# A minibinder against a hypersensitive response-inducing protein

The starting design was a 73-residue helical minibinder that lay with its first two helices against a patch of loops and short strands on its target, a hypersensitive response-inducing protein from Sordariomyceta. All structures and binding effects described here are model predictions, and experiments might show something different.

Target sequence: MKFTIATVTALVSVAAASVVNKRQGLAQNFEFQGFAASCAADSDSCTFSFNLNGARPCSAKETAFTGTDANGATYKKLPNIGQTYCGTLAWSAARGADGVFKISASDKGRTPALTGAVDIPAAEFTVVNGVEAYRGTGIIILYG

Starting binder: SNDKLIEEILKNFKEYLRDSNPETEEEFYLVEENYVDYLIEDYKDENPELVKKLKEKRHKFKEVVKEVIKERQ

Computed backbone of the complex, before any changes:
């Protein structure tokens, strides 16, 4: 009598593993593409800009803060952006005491309103030639 | 229903408009125009019937603008 053993093959997709590894209840609610934050060399103005979900251009300008580096030299430091507006989006950017920049957003065009936030590490900002700028990848994902 | 959804959208727009608090009457109407244009863009492939109703009922957004302006006086 011939005995046959059935083989069970389990396939685990990379996408399924990625979903399991995300924190419960935290969805990727917004993607900022081409995210840029820099101060102008020839004025006291700094600009934050991005494309929301690859389509909607958003920006804000504010007067630079003054920073002091380790050598005591002053530089143009990125300011906070108080709550501002772009289409259906309300958003803000604020640096904490630890130098982390928190980006927050709420899209009132969705029902219920869609919210998201993210902390950008201080290491993604550098001072070059007396002006601070974001130097990360430009892809910022806000989680709800 | 899309009618219920529009009522909720108008409520959210009113809150957005209050929070943005534009300085001039002209700015209030610019906020409205931009908001509705992006609403339509966001829904055009997802819910075309909602977009049709948004276009038909666009005057209701202008009525909300007038209400908010009046509240500030």

On binder helix 1, Tyr16 rested against the target's Tyr85, Thr88, Leu89 and Lys108, while Asn12 hydrogen-bonded to the backbone of the target loop spanning Lys108 to Thr111. Helix 2 presented Tyr35, Tyr38, Leu39 and Tyr43. The binder's Glu15, Asp42 and Glu46 formed salt bridges with target Lys108, Arg56 and Arg110, respectively. Each step below mutated the parent sequence, meaning the best design up to that point, and was compared with it.

Step 1. Y38Q/E46W made predicted affinity much lower. In the parent, Tyr38 lay against target Arg56 and Gly87, and Glu46 paired with target Arg110. Glutamine lacks a flat ring and tryptophan a negative charge, so either loss could have mattered. The variant could not be placed reliably, and the parent was kept.

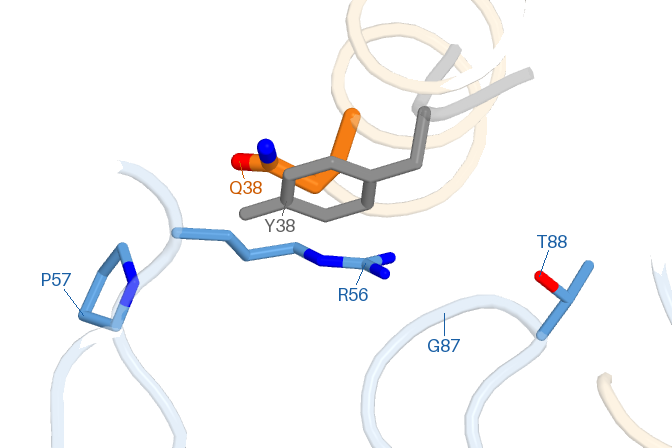
Y38Q beside target Arg56, Pro57, Gly87 and Thr88, with the old side chain in gray, the new one in orange and target residues in blue. Dashes in these pictures mark polar contacts in a single prediction; only those that persist from model to model count as bonds in the text.

Step 2. With E8L/E15R/S20N/Y38F, the modelled interface deteriorated sharply, and no dependable binding position emerged. Arg15 replaced the acidic partner of target Lys108 with a like charge, a plausible source of repulsion. The other mutations altered residues touching target Thr111 and Tyr85 and removed the hydroxyl of binder Tyr38, so the cause remained open.

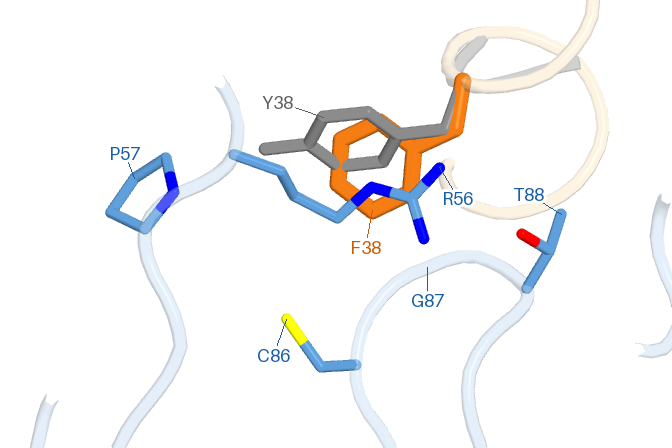
Y38F, with the variant overlaid on the earlier pose, near target Arg56, Gly87 and Thr88.

Step 3. E15M/D19E/Y35I/Y43F was far inferior by the score. It removed the charge facing target Lys108, lengthened the side chain beside target Tyr85, and took away the tyrosine hydroxyls that could bond to the target backbone at Lys108 and Gly109. With no trustworthy model of the complex, these effects could not be separated.

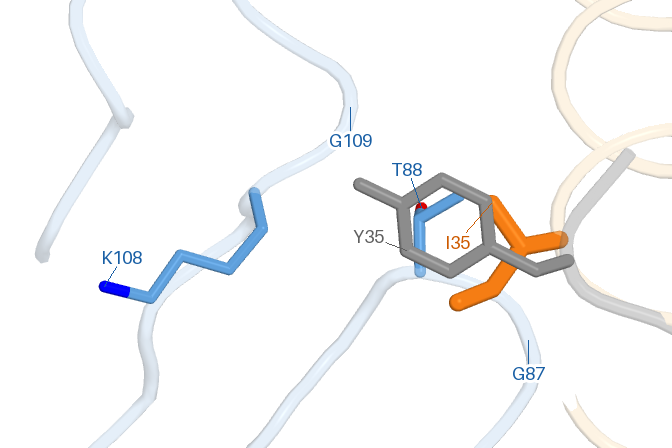
Y35I, with the variant superposed on the earlier pose, near target Thr88, Lys108 and Gly109.

Step 4. E15V/Y16I/D19A/Y38N decreased predicted affinity greatly and left the binder's placement uncertain. The parent's residues at these positions had paired with target Lys108 and covered the target from Tyr85 to Leu89. All the replacements were smaller, so together they may have stripped away too much of the contact surface.

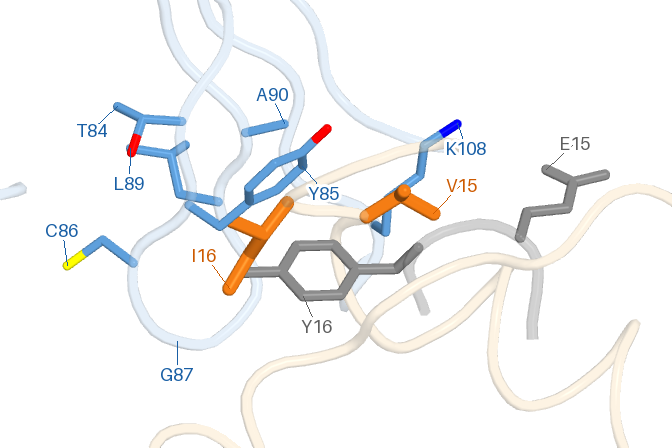
Y16I and E15V, with the variant laid over the earlier pose, near target Tyr85, Gly87, Leu89 and Lys108.

Step 5. Y35F improved the modelled interface, and the variant became the parent sequence. Tyr35 had packed against target Thr88 and Lys108 and hydrogen-bonded to the Lys108 backbone. Phe35 kept the packing without the bond. A hydroxyl must shed water to enter an interface, and this one's bond apparently did not repay that cost.

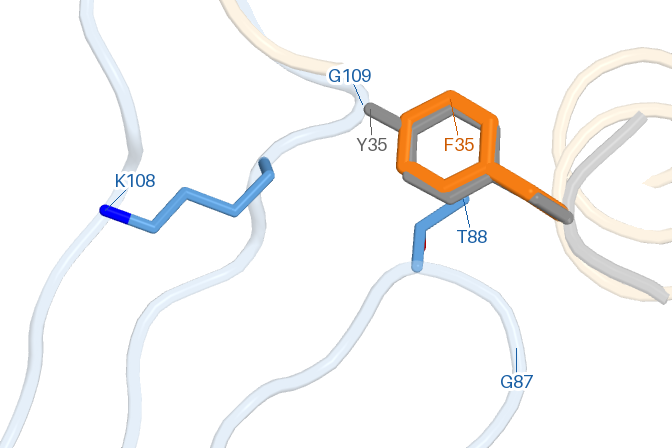
Y35F beside target Gly87, Thr88, Lys108 and Gly109.

Step 6. I9F/Y16I/E33K/V51A gave higher predicted affinity and was carried forward. Ile9 had only grazed target Gly109 and Thr111, whereas Phe9 settled onto Gly109, whose lack of a side chain lets a ring approach the backbone. Ile16 kept the packing against target Tyr85, Thr88 and Lys108 but gave up a hydrogen bond to the Gly87 backbone. Binder positions 33 and 51 had no lasting target contact before or after.

Nearby, binder Asp19 bonded to target Tyr85 through its side chain instead of its backbone, and Leu39 picked up target Thr88. Asn12 lost its bond to the target's Arg110 backbone, and Phe35 its contact with Lys108. No single mutation could be credited, but Y16I, also present in step 4, was evidently tolerable in this company.

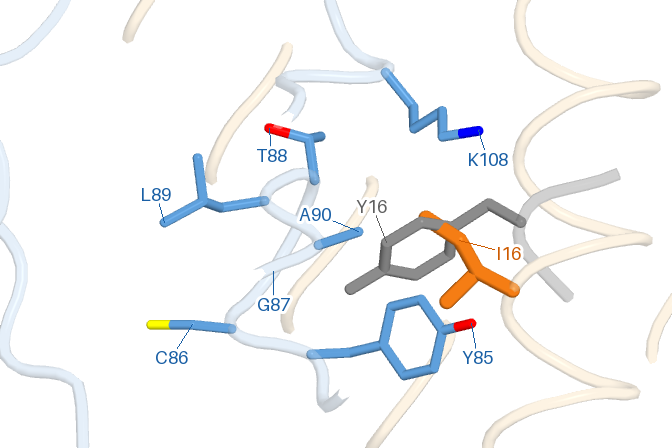
Y16I among target Tyr85, Gly87, Thr88, Leu89 and Lys108.

Step 7. E23K/L39M was superior by the score and supplied the next parent sequence. Met39 touched target Thr88 and Gly109, as Leu39 had, and binder Phe9 gained contact with target Arg110. Position 23, in a binder loop, stayed clear of the target. Flexible methionine may have fitted between the target loops more easily, although an effect of the charge reversal could not be excluded.

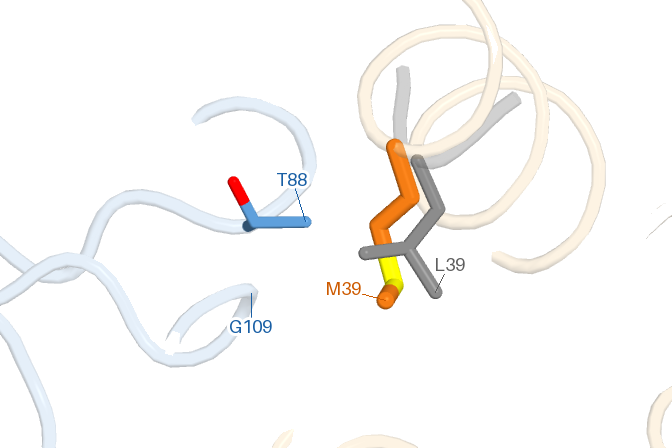
L39M beside target Thr88 and Gly109.

Step 8. After F35H/Y38P, predicted affinity was far lower. His35 still touched target Thr88, but with a more polar ring. Pro38 kept contact with target Arg56 and lost Gly87, while binder Met39 lost Thr88 and Phe9 gained Thr111. Proline lacks the amide hydrogen that helical bonding uses, so it may also have distorted helix 2. The parent stood.

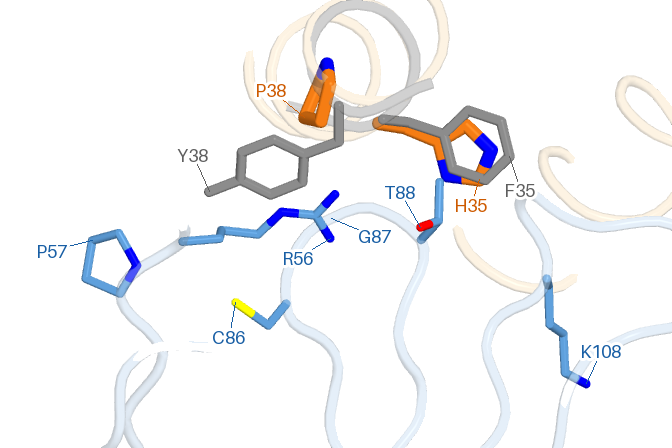
Y38P and F35H near target Arg56, Gly87, Thr88 and Lys108.

Step 9. E8K/D42L lowered predicted affinity. Lys8 packed against target Thr111, which Glu8 had only brushed. Leu42 leaned on target Arg110, giving up the salt bridge that Asp42 had made with Arg56, and binder Tyr38 shifted from target Gly87 to Leu52 and Thr88. Losing the salt bridge may have outweighed the relief of removing an acid near target Asp107.

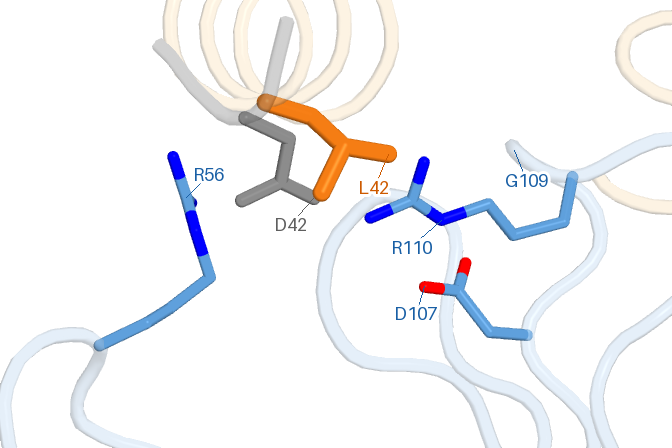
D42L among target Arg56, Asp107, Gly109 and Arg110.

Step 10. F9I/I16Y/F35Y/D42E made the modelled interface deteriorate severely, with no credible docking position. Three of these mutations restored starting residues, undoing changes from steps 5 and 6 and removing the ring over target Gly109 and Arg110. Glu42 kept the negative charge facing target Arg56, but its extra length may have suited the space beside Asp107 poorly.

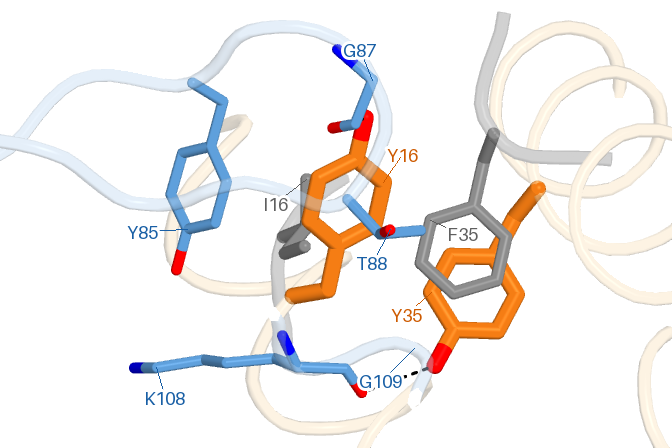
I16Y and F35Y near target Tyr85, Gly87, Thr88 and Lys108.

Step 11. E8L/F9Q/N12Q/N34M brought a large decrease in predicted affinity, and the binder's position was unresolved. Binder Glu8 and Asn34 had been marginal contacts, which made the other two mutations likelier causes. Gln9 put a polar chain where a ring had covered target Gly109, and Gln12 lengthened the side chain that had bonded to the target's Lys108 backbone.

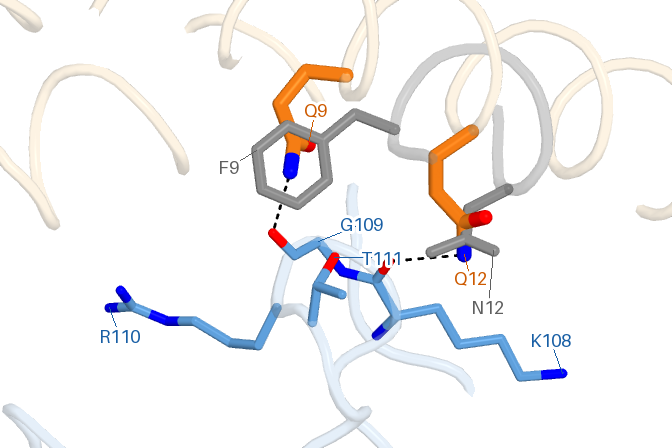
F9Q and N12Q alongside the target loop from Lys108 to Thr111.

Step 12. F9D alone was far inferior by the score. Phe9 had covered target Gly109 and Arg110, whereas the aspartate variant found no convincing pose. An acid near an arginine can look attractive, but this result suggested that the site favored a broad nonpolar surface over a small charged group that is costly to bury.

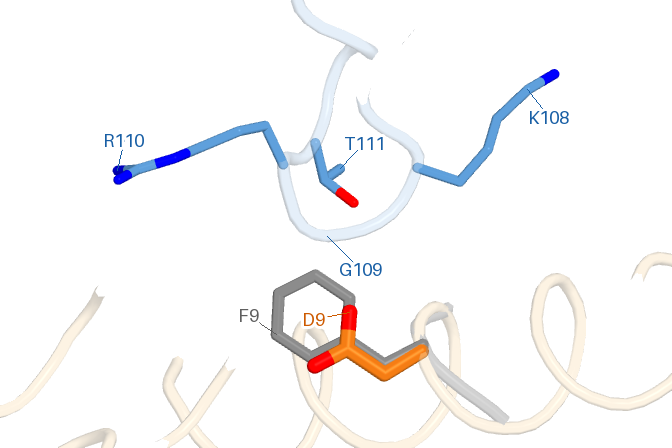
F9D, with the variant overlaid on the earlier pose, near target Lys108, Gly109, Arg110 and Thr111.

Step 13. With Y38L, predicted affinity decreased steeply. Leu38 still packed against target Arg56 but touched Thr88 in place of Gly87. This single mutation showed that hydrophobicity alone did not suffice, perhaps because tyrosine's long, flat side chain spanned Arg56 and Gly87 better. Its hydroxyl might also have mattered, since the variant carrying Phe38 in step 2 had fared badly too.

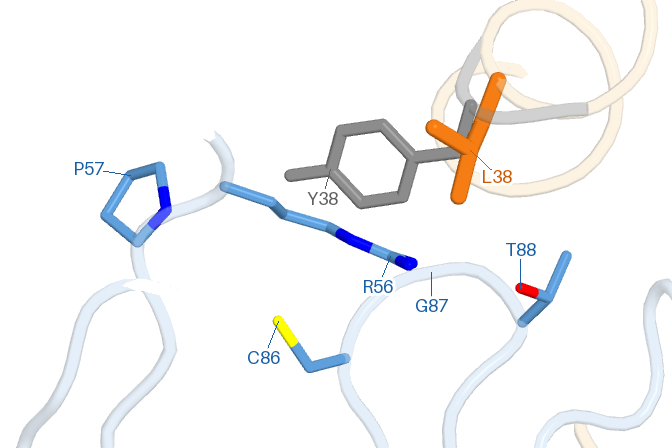
Y38L beside target Arg56, Pro57, Gly87 and Thr88.

Step 14. D19L/F35S/M39Q/Y43D left predicted affinity much lower. The binder moved to the target's N-terminal region, where Leu19 touched target Val12, Ser35 and Gln39 grazed target Leu11, and Asp43 found no stable partner. Making the nonpolar face of helix 2 polar, while removing the bond to target Tyr85, probably left too little to hold the original site.

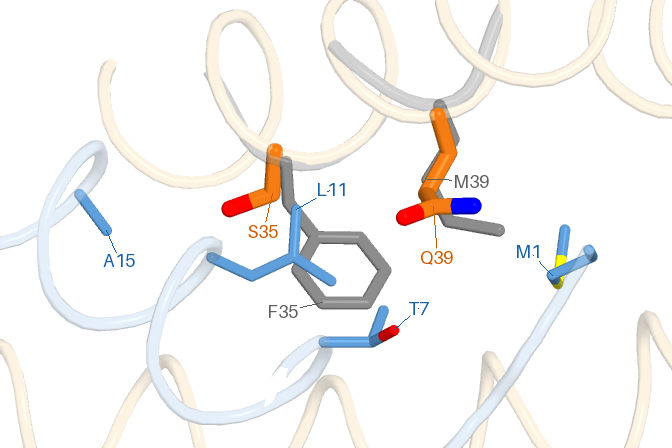
M39Q and F35S, with the old binder laid onto the new pose, near target Met1, Thr7, Leu11 and Ala15.

Step 15. E8D/E46Q was inferior by the score. Asp8 gained a hydrogen bond to target Thr111, binder Phe9 also reached Thr111, and Glu15 regained its salt bridge with target Lys108. However, neutral Gln46 lost the salt bridge to target Arg110, and binder Tyr43 left Arg110 too, both now touching target Leu26. The new contacts seemingly did not compensate for releasing that arginine.

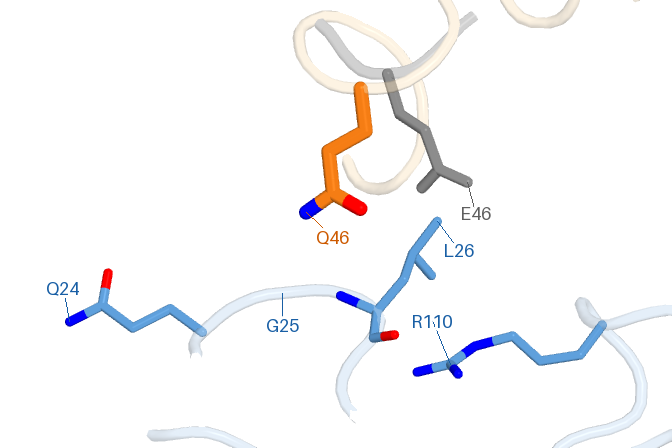
E46Q near target Gln24, Gly25, Leu26 and Arg110.

Step 16. On F9L/P22D/F35Y/D42E, the modelled interface deteriorated greatly, and no reliable pose remained. Leu9 removed the ring over target Gly109, Tyr35 restored the hydroxyl disfavored in step 5, and Glu42 lengthened the partner of target Arg56. Binder Pro22 had made no regular target contact. F35Y and D42E had also appeared in step 10, but in both steps position 9 changed as well, so their share was unknown.

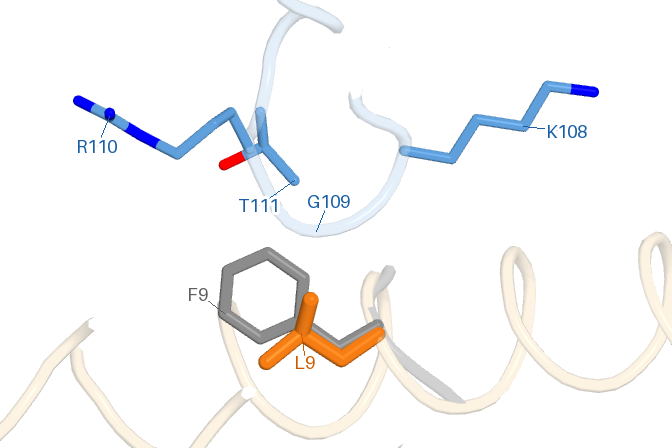
F9L beside target Lys108, Gly109, Arg110 and Thr111.

The best design overall was that of step 7, carrying I9F/Y16I/E23K/E33K/Y35F/L39M/V51A. Its predicted affinity was much higher than that of the starting design, and its interface was modelled with confidence.

Final binder: SNDKLIEEFLKNFKEILRDSNPKTEEEFYLVEKNFVDYMIEDYKDENPELAKKLKEKRHKFKEVVKEVIKERQ

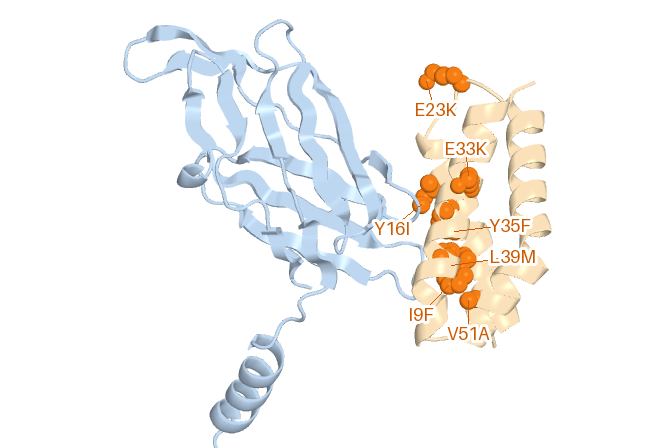
The whole final complex, with the target in pale blue, the binder in pale orange and side chains that differ from the start as orange spheres.

For this target, the predictions favored nonpolar and aromatic side chains over the loops around Thr88 and Gly109. The clearest preferences, each supported by a single mutation, were binder Phe9 over aspartate against target Gly109 and Arg110, Phe35 over tyrosine against Thr88, and Tyr38 over leucine against Arg56 and Gly87. Binder Ile16 and Met39 completed this surface, though both arrived with other mutations, and Leu5 covered target Thr111.

Around that core, the favored design had polar partners for the target: Asn12 for the Lys108 backbone, Asp19 for Tyr85, Tyr43 for the Gly109 backbone, and the acids Asp42 and Glu46 for Arg56 and Arg110. These were changed only in combinations, so their individual importance was less certain. The predictions argued against small or polar residues in the core, proline within helix 2, replacing Tyr38, and trading either arginine salt bridge for contacts at the rim.